**Scientist:** How does a binder grip a surface where acidic side chains sit among lysine, asparagine and isoleucine? That is the problem at this site on a bacterial Cupin 2 conserved barrel domain-containing protein.

The target is: MHKTDINKLIKYSDDKPQKEIFYDSGGLKAQVVCLKAGQIIPPCKMTNDVLFYIIEGNGEITVDNKKEALFAGVSVIVSKEAESRSISAKIDMVILGVQARKETERE

The starting nanobody is: QVQLQESGGGLVQAGGSLRLSCAASGNLSDIRNMGWYRQAPGKEREFVAAINKDGVTYYADSVKGRFTISRDNAKNTVYLQMNSLKPEDTAVYYCASLNGYYWGQGTQVTVSS

Modelled complex:
Amino acid sequence: MHKTDINKLIKYSDDKPQKEIFYDSGGLKAQVVCLKAGQIIPPCKMTNDVLFYIIEGNGEITVDNKKEALFAGVSVIVSKEAESRSISAKIDMVILGVQARKETERE
Amino acid sequence: QVQLQESGGGLVQAGGSLRLSCAASGNLSDIRNMGWYRQAPGKEREFVAAINKDGVTYYADSVKGRFTISRDNAKNTVYLQMNSLKPEDTAVYYCASLNGYYWGQGTQVTVSS
Repeated sequence: MHKTDINKLIKYSDDKPQKEIFYDSGGLKAQVVCLKAGQIIPPCKMTNDVLFYIIEGNGEITVDNKKEALFAGVSVIVSKEAESRSISAKIDMVILGVQARKETERE
Repeated sequence: QVQLQESGGGLVQAGGSLRLSCAASGNLSDIRNMGWYRQAPGKEREFVAAINKDGVTYYADSVKGRFTISRDNAKNTVYLQMNSLKPEDTAVYYCASLNGYYWGQGTQVTVSS
């Protein structure tokens, strides 16, 4: 059993989004990402299906040129089939990110 | 723990102004994002405005240019200045942290035509 208090992992930087991986084993990777207002997670192709859950704040997610508003309690699943994903913070954000991998993909 | 209490609501004619206050009983500086939400009868609660620790603000499109959120950590108070009020602004207004953990009890704003 792995228990993590995400509130103790929340960190912000003026320079760039802050990421803290708190679980990375087998078929699961879990992290918290913190963005100050105006920061972005730049466009990137995801190699696995990813669940993003918004713990706090407001922003936007863009997946293959489709935009969706983000706010606390919102969950978005981005398929590995998507070409691109980016996240823009309008006000400071705390985001839970969970990737699902097949165990045979540890290599 | 932080307790939030709104005040400043009331009845105002369309085109008028009101200033809402949100007094915090705890240390407001420990809360990164504060905001205002509103709920009209029979409707879902909706986001109005937010402000972070550094004074950066964000507004719902429906209130942009008419409402101003501000924050005074020394006075443990968050404000919402509401100008050019419309009947559709009629709602109970709630002060809250943007993580949903702390909520005020609400203050009624009624805008008559």

**Colleague:** Every structure and outcome here is predicted by computation, not measured. Numbering runs sequentially along each chain, without an antibody scheme.

**Scientist:** The binder's N33, in CDR1, hydrogen-bonds to target E56 and the backbone of target D92. What does N33D do?

**Colleague:** It ranks far lower than the start, with no reliable placement on the target. Aspartate probably fails because it cannot donate hydrogen bonds and brings negative charge toward acidic residues.

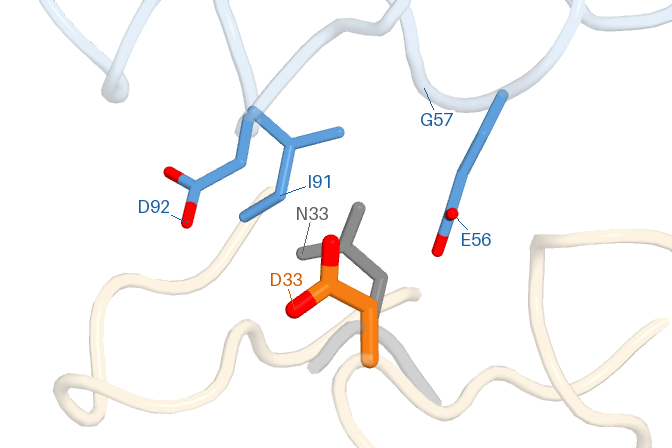
N33D laid onto the earlier pose, with the old side chain gray, the new one orange, and target E56, G57, I91 and D92 blue. Each close-up shows one of several predicted models, with close polar atoms joined by dashes; the discussion ignores those that don't recur across predictions.

**Scientist:** And Y58G/N99T? Binder Y58, in CDR2, rests against target N58 and K90, while N99, in CDR3, meets target E56.

**Colleague:** That variant also ranks far lower, and its position is uncertain. Losing the ring may remove useful packing, but either swap could be responsible.

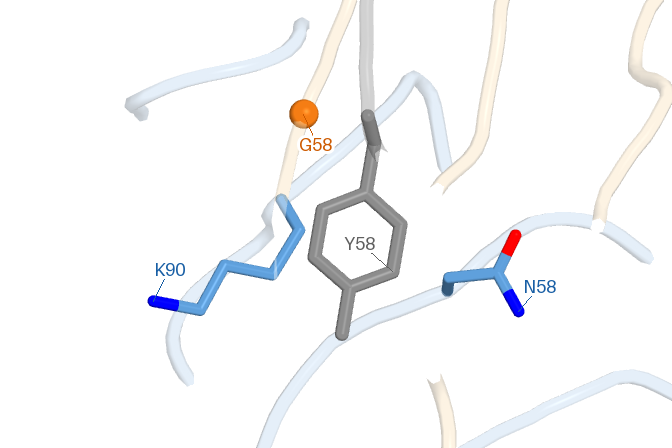
Y58G beside target N58 and K90.

**Scientist:** In CDR1, R32 lies against target Y12 and forms a salt bridge with target D92. CDR3's Y101 has no consistent partner. What about R32Y/Y101A?

**Colleague:** The pair ranks far lower and yields no dependable complex. I suspect the lost salt bridge, though the swaps aren't separated.

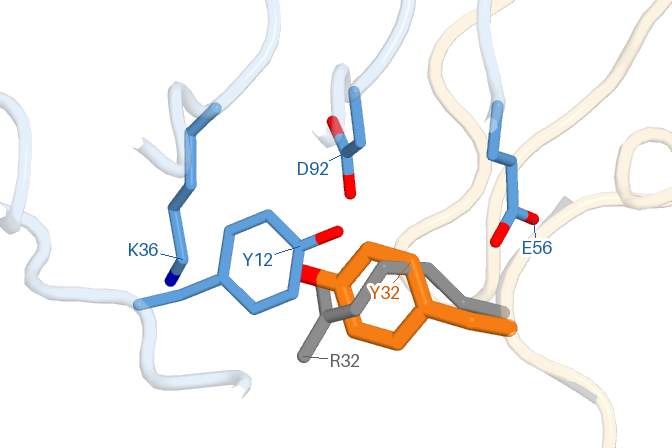
R32Y laid onto the earlier pose, with target Y12, K36, E56 and D92.

**Scientist:** D54Q changes a CDR2 residue that only grazes target K36. How does it fare?

**Colleague:** It ranks far lower, with no settled pose. Attraction between aspartate and lysine might matter, but so faint a contact hardly explains the drop.

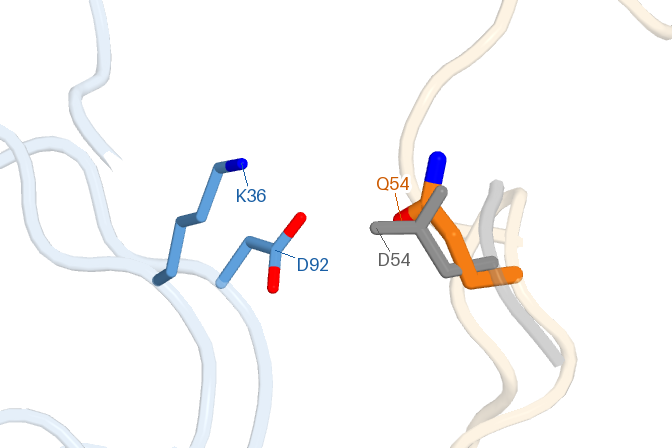
D54Q near target K36 and D92.

**Scientist:** Take Y58N/L98I. The tyrosine leans on target N58 and K90, and CDR3's L98 skims target I55 through N58, A72 and I91.

**Colleague:** Together they rank far lower, leaving the docking unresolved. Ring loss is again plausible, although isoleucine's branching near the backbone could contribute.

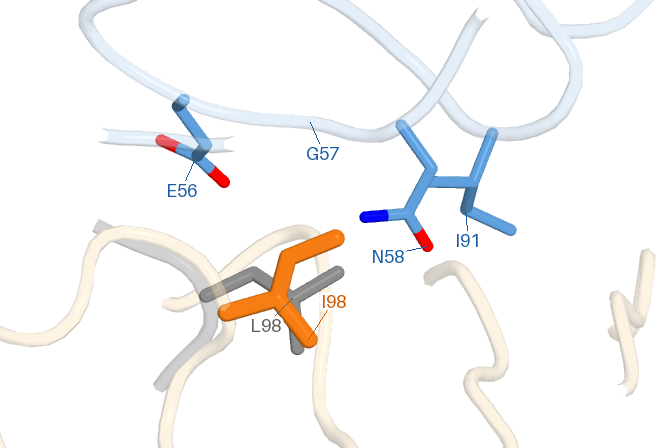
L98I with target E56, G57, N58 and I91.

**Scientist:** CDR2's N52 touches target I91 and hydrogen-bonds to target D92. What happens with N52F?

**Colleague:** The ranking is far lower, and no convincing arrangement emerges. Phenylalanine cannot supply that bond and may be too bulky.

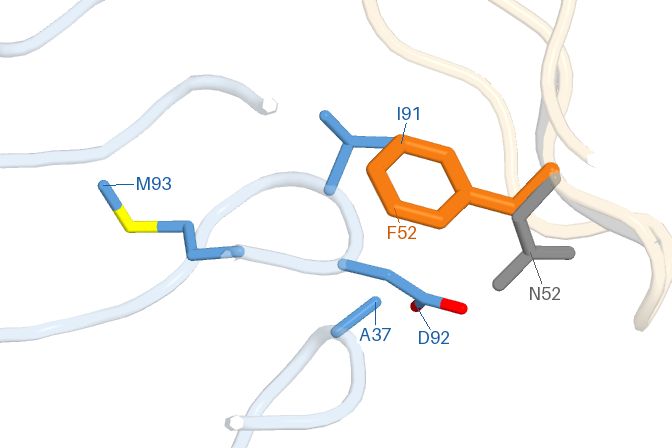
N52F laid onto the earlier pose, with target A37, I91, D92 and M93.

**Scientist:** What about L98Q, at the leucine that lightly brushes the target around E56 and N58?

**Colleague:** It ranks higher and replaces the start as the incumbent. Q98 presses against target E56 and hydrogen-bonds to target N58, suggesting that an amide suits this polar patch. Meanwhile, target I91 gains contact with binder N33 and Y58 and loses it with binder N52.

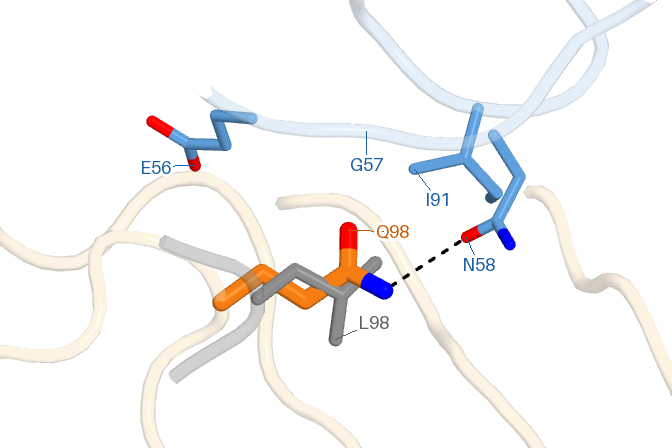
L98Q with target E56, G57, N58 and I91.

**Scientist:** Binder N99 now only just reaches target E56. How does N99D compare?

**Colleague:** It ranks far lower than the incumbent and cannot be placed reliably. Repulsion from the glutamate is the likely cause.

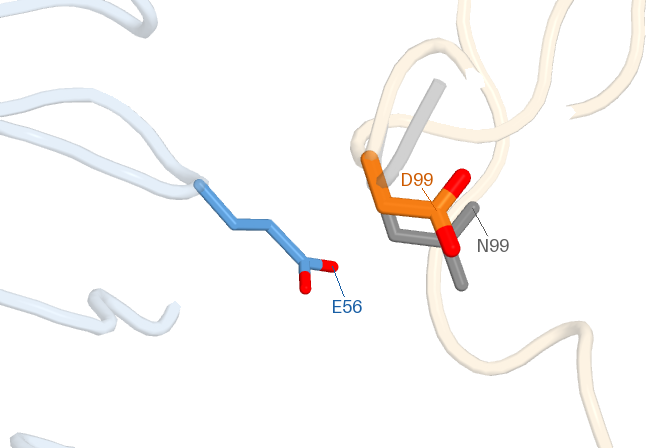
N99D laid onto the earlier pose, beside target E56.

**Scientist:** And Y58S alone, where the binder's ring now covers target N58, K90 and I91?

**Colleague:** This ranks far lower. Serine scarcely reaches those residues, although binder N52 regains contact with target I91. The ring's broad surface appears to matter, and a hydroxyl on a short side chain cannot replace it.

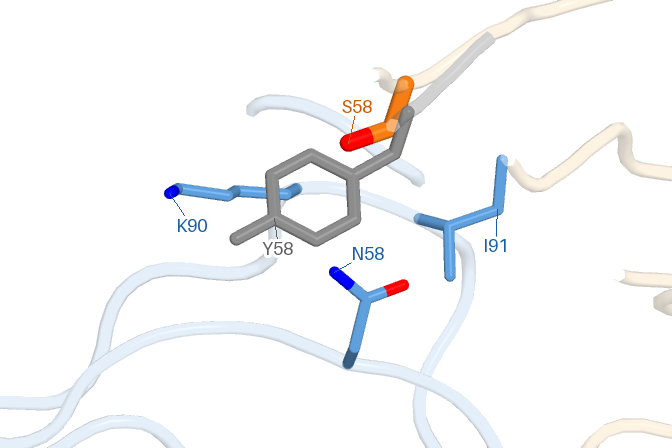
Y58S facing target N58, K90 and I91.

**Scientist:** Y58F/Y101R changes that same ring along with binder Y101, which in the incumbent hydrogen-bonds to target N7. What follows?

**Colleague:** The variant ranks higher, so both swaps join L98Q in the incumbent. F58 keeps the ring's contacts, R101 has no steady partner, and Q98 gains a hydrogen bond to the backbone of target G57. The hydroxyl at binder position 58 seems dispensable, but neither swap can take the credit alone.

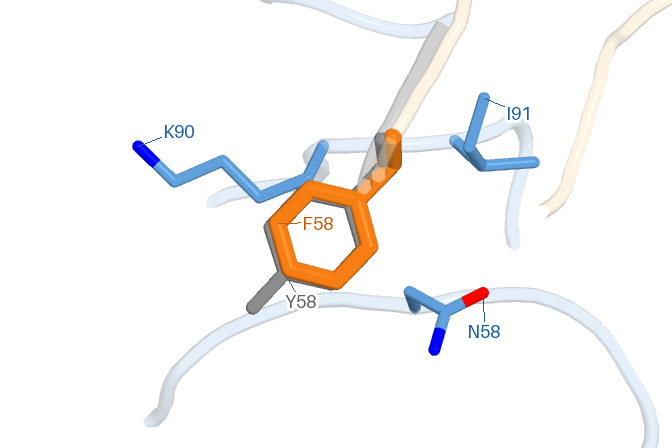
Y58F facing target N58, K90 and I91.

**Scientist:** Consider R32T/F58Y. The arginine engages target Y12 and D92, and the phenylalanine target N58, K90 and I91.

**Colleague:** It ranks far lower, without a trustworthy pose. Tyrosine supported the interface earlier, so losing arginine's charge and reach is the likelier explanation.

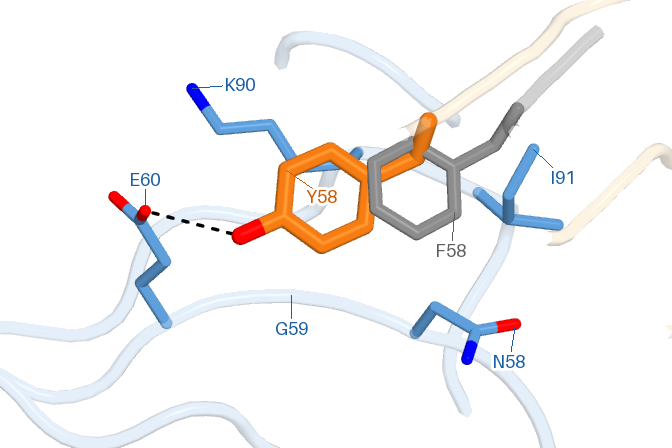
F58Y with target N58, G59, E60, K90 and I91.

**Scientist:** In this incumbent, binder N99 sits against target E56. What does N99A give?

**Colleague:** A far lower ranking. Alanine still meets E56, but binder N33 and F58 lose their packing against target I91, and Q98 loses its bond to target G57. Perhaps the asparagine helps position the wider interface.

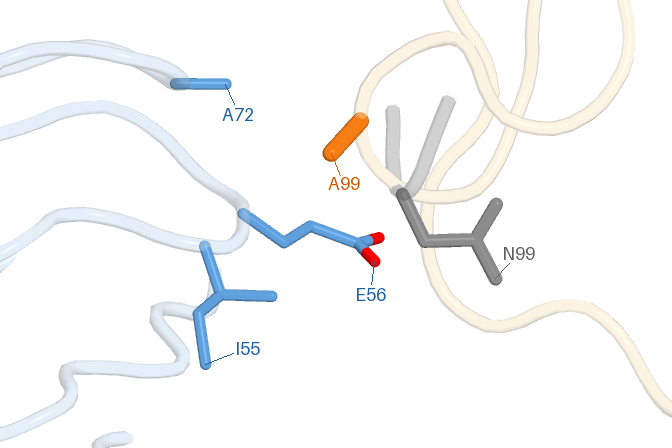
N99A near target I55, E56 and A72.

**Scientist:** What of V56P/T57N in CDR2? The valine contacts target A37, and the threonine brushes target I91.

**Colleague:** These rank far lower, with no clear binding orientation. Proline may distort the loop, but its effect isn't isolated.

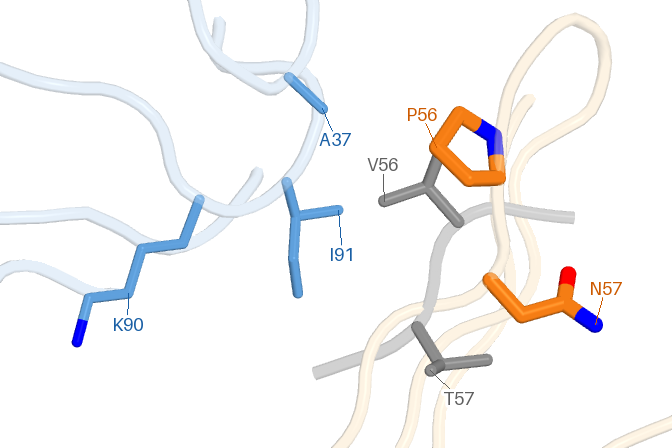
V56P/T57N with target A37, K90 and I91.

**Scientist:** Binder N52 still hydrogen-bonds to target D92. How about N52R?

**Colleague:** Despite the complementary charge, it ranks far lower and finds no secure placement. As with phenylalanine, the side chain is probably too large for a spot that fits a short amide.

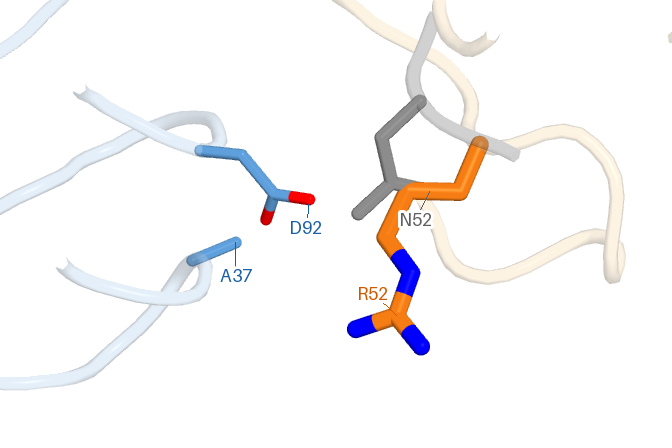
N52R beside target A37 and D92.

**Scientist:** And I51V, at a CDR2 residue in marginal contact with target I91?

**Colleague:** It ranks about level, and the incumbent stays. Valine's contact is just as light, so the missing carbon apparently matters little.

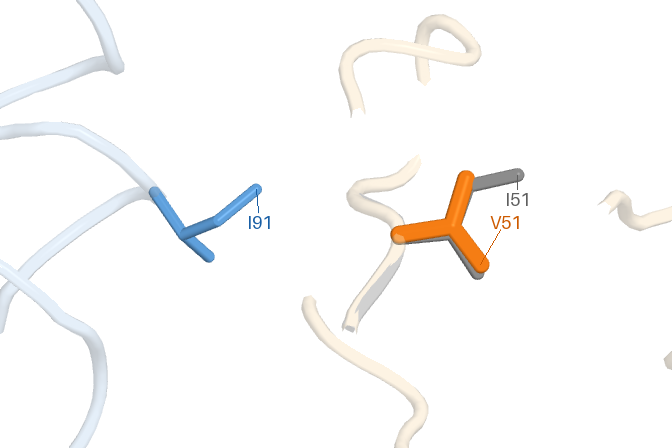
I51V near target I91.

**Scientist:** R32H/F58Y replaces the arginine at target Y12 and D92 and the ring over target N58, K90 and I91. Where does it rank?

**Colleague:** Far lower, with the complex poorly defined. Histidine is shorter and mostly neutral, so it probably cannot sustain the salt bridge. That fits the tyrosine and threonine results, though R32 never changes alone.

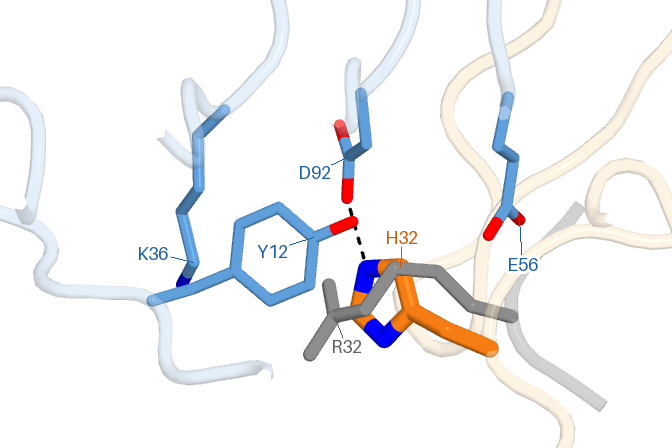
R32H with target Y12, K36, E56 and D92.

**Scientist:** Which design is best overall?

**Colleague:** Y58F/L98Q/Y101R, which ranks far higher than the start, with moderate confidence in its predicted interface.

Its sequence is: QVQLQESGGGLVQAGGSLRLSCAASGNLSDIRNMGWYRQAPGKEREFVAAINKDGVTFYADSVKGRFTISRDNAKNTVYLQMNSLKPEDTAVYYCASQNGRYWGQGTQVTVSS

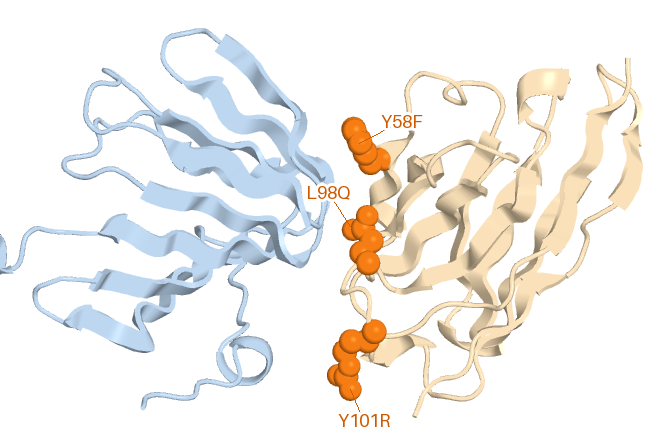
The final complex, with the target pale blue, the binder pale orange, and the Y58F/L98Q/Y101R side chains as orange spheres.

**Scientist:** So what does this target want from a binder?

**Colleague:** The predictions favor neutral amides along its polar surface: binder N33 at target E56 and the D92 backbone, N52 at target D92, N99 at target E56, and Q98 at target N58 and the G57 backbone. They also favor an aromatic ring at binder position 58, spread over target N58, K90 and I91, and probably arginine at 32 to pair with target D92. Binder F47, A50 and V56 add packing against target N58, I91 and A37, respectively.

On the binder, they argue against acids at 33 and 99, bulk at 52, small residues at 58, alanine at 99 and glutamine at 54. Even a lightly touching position can be sensitive to change.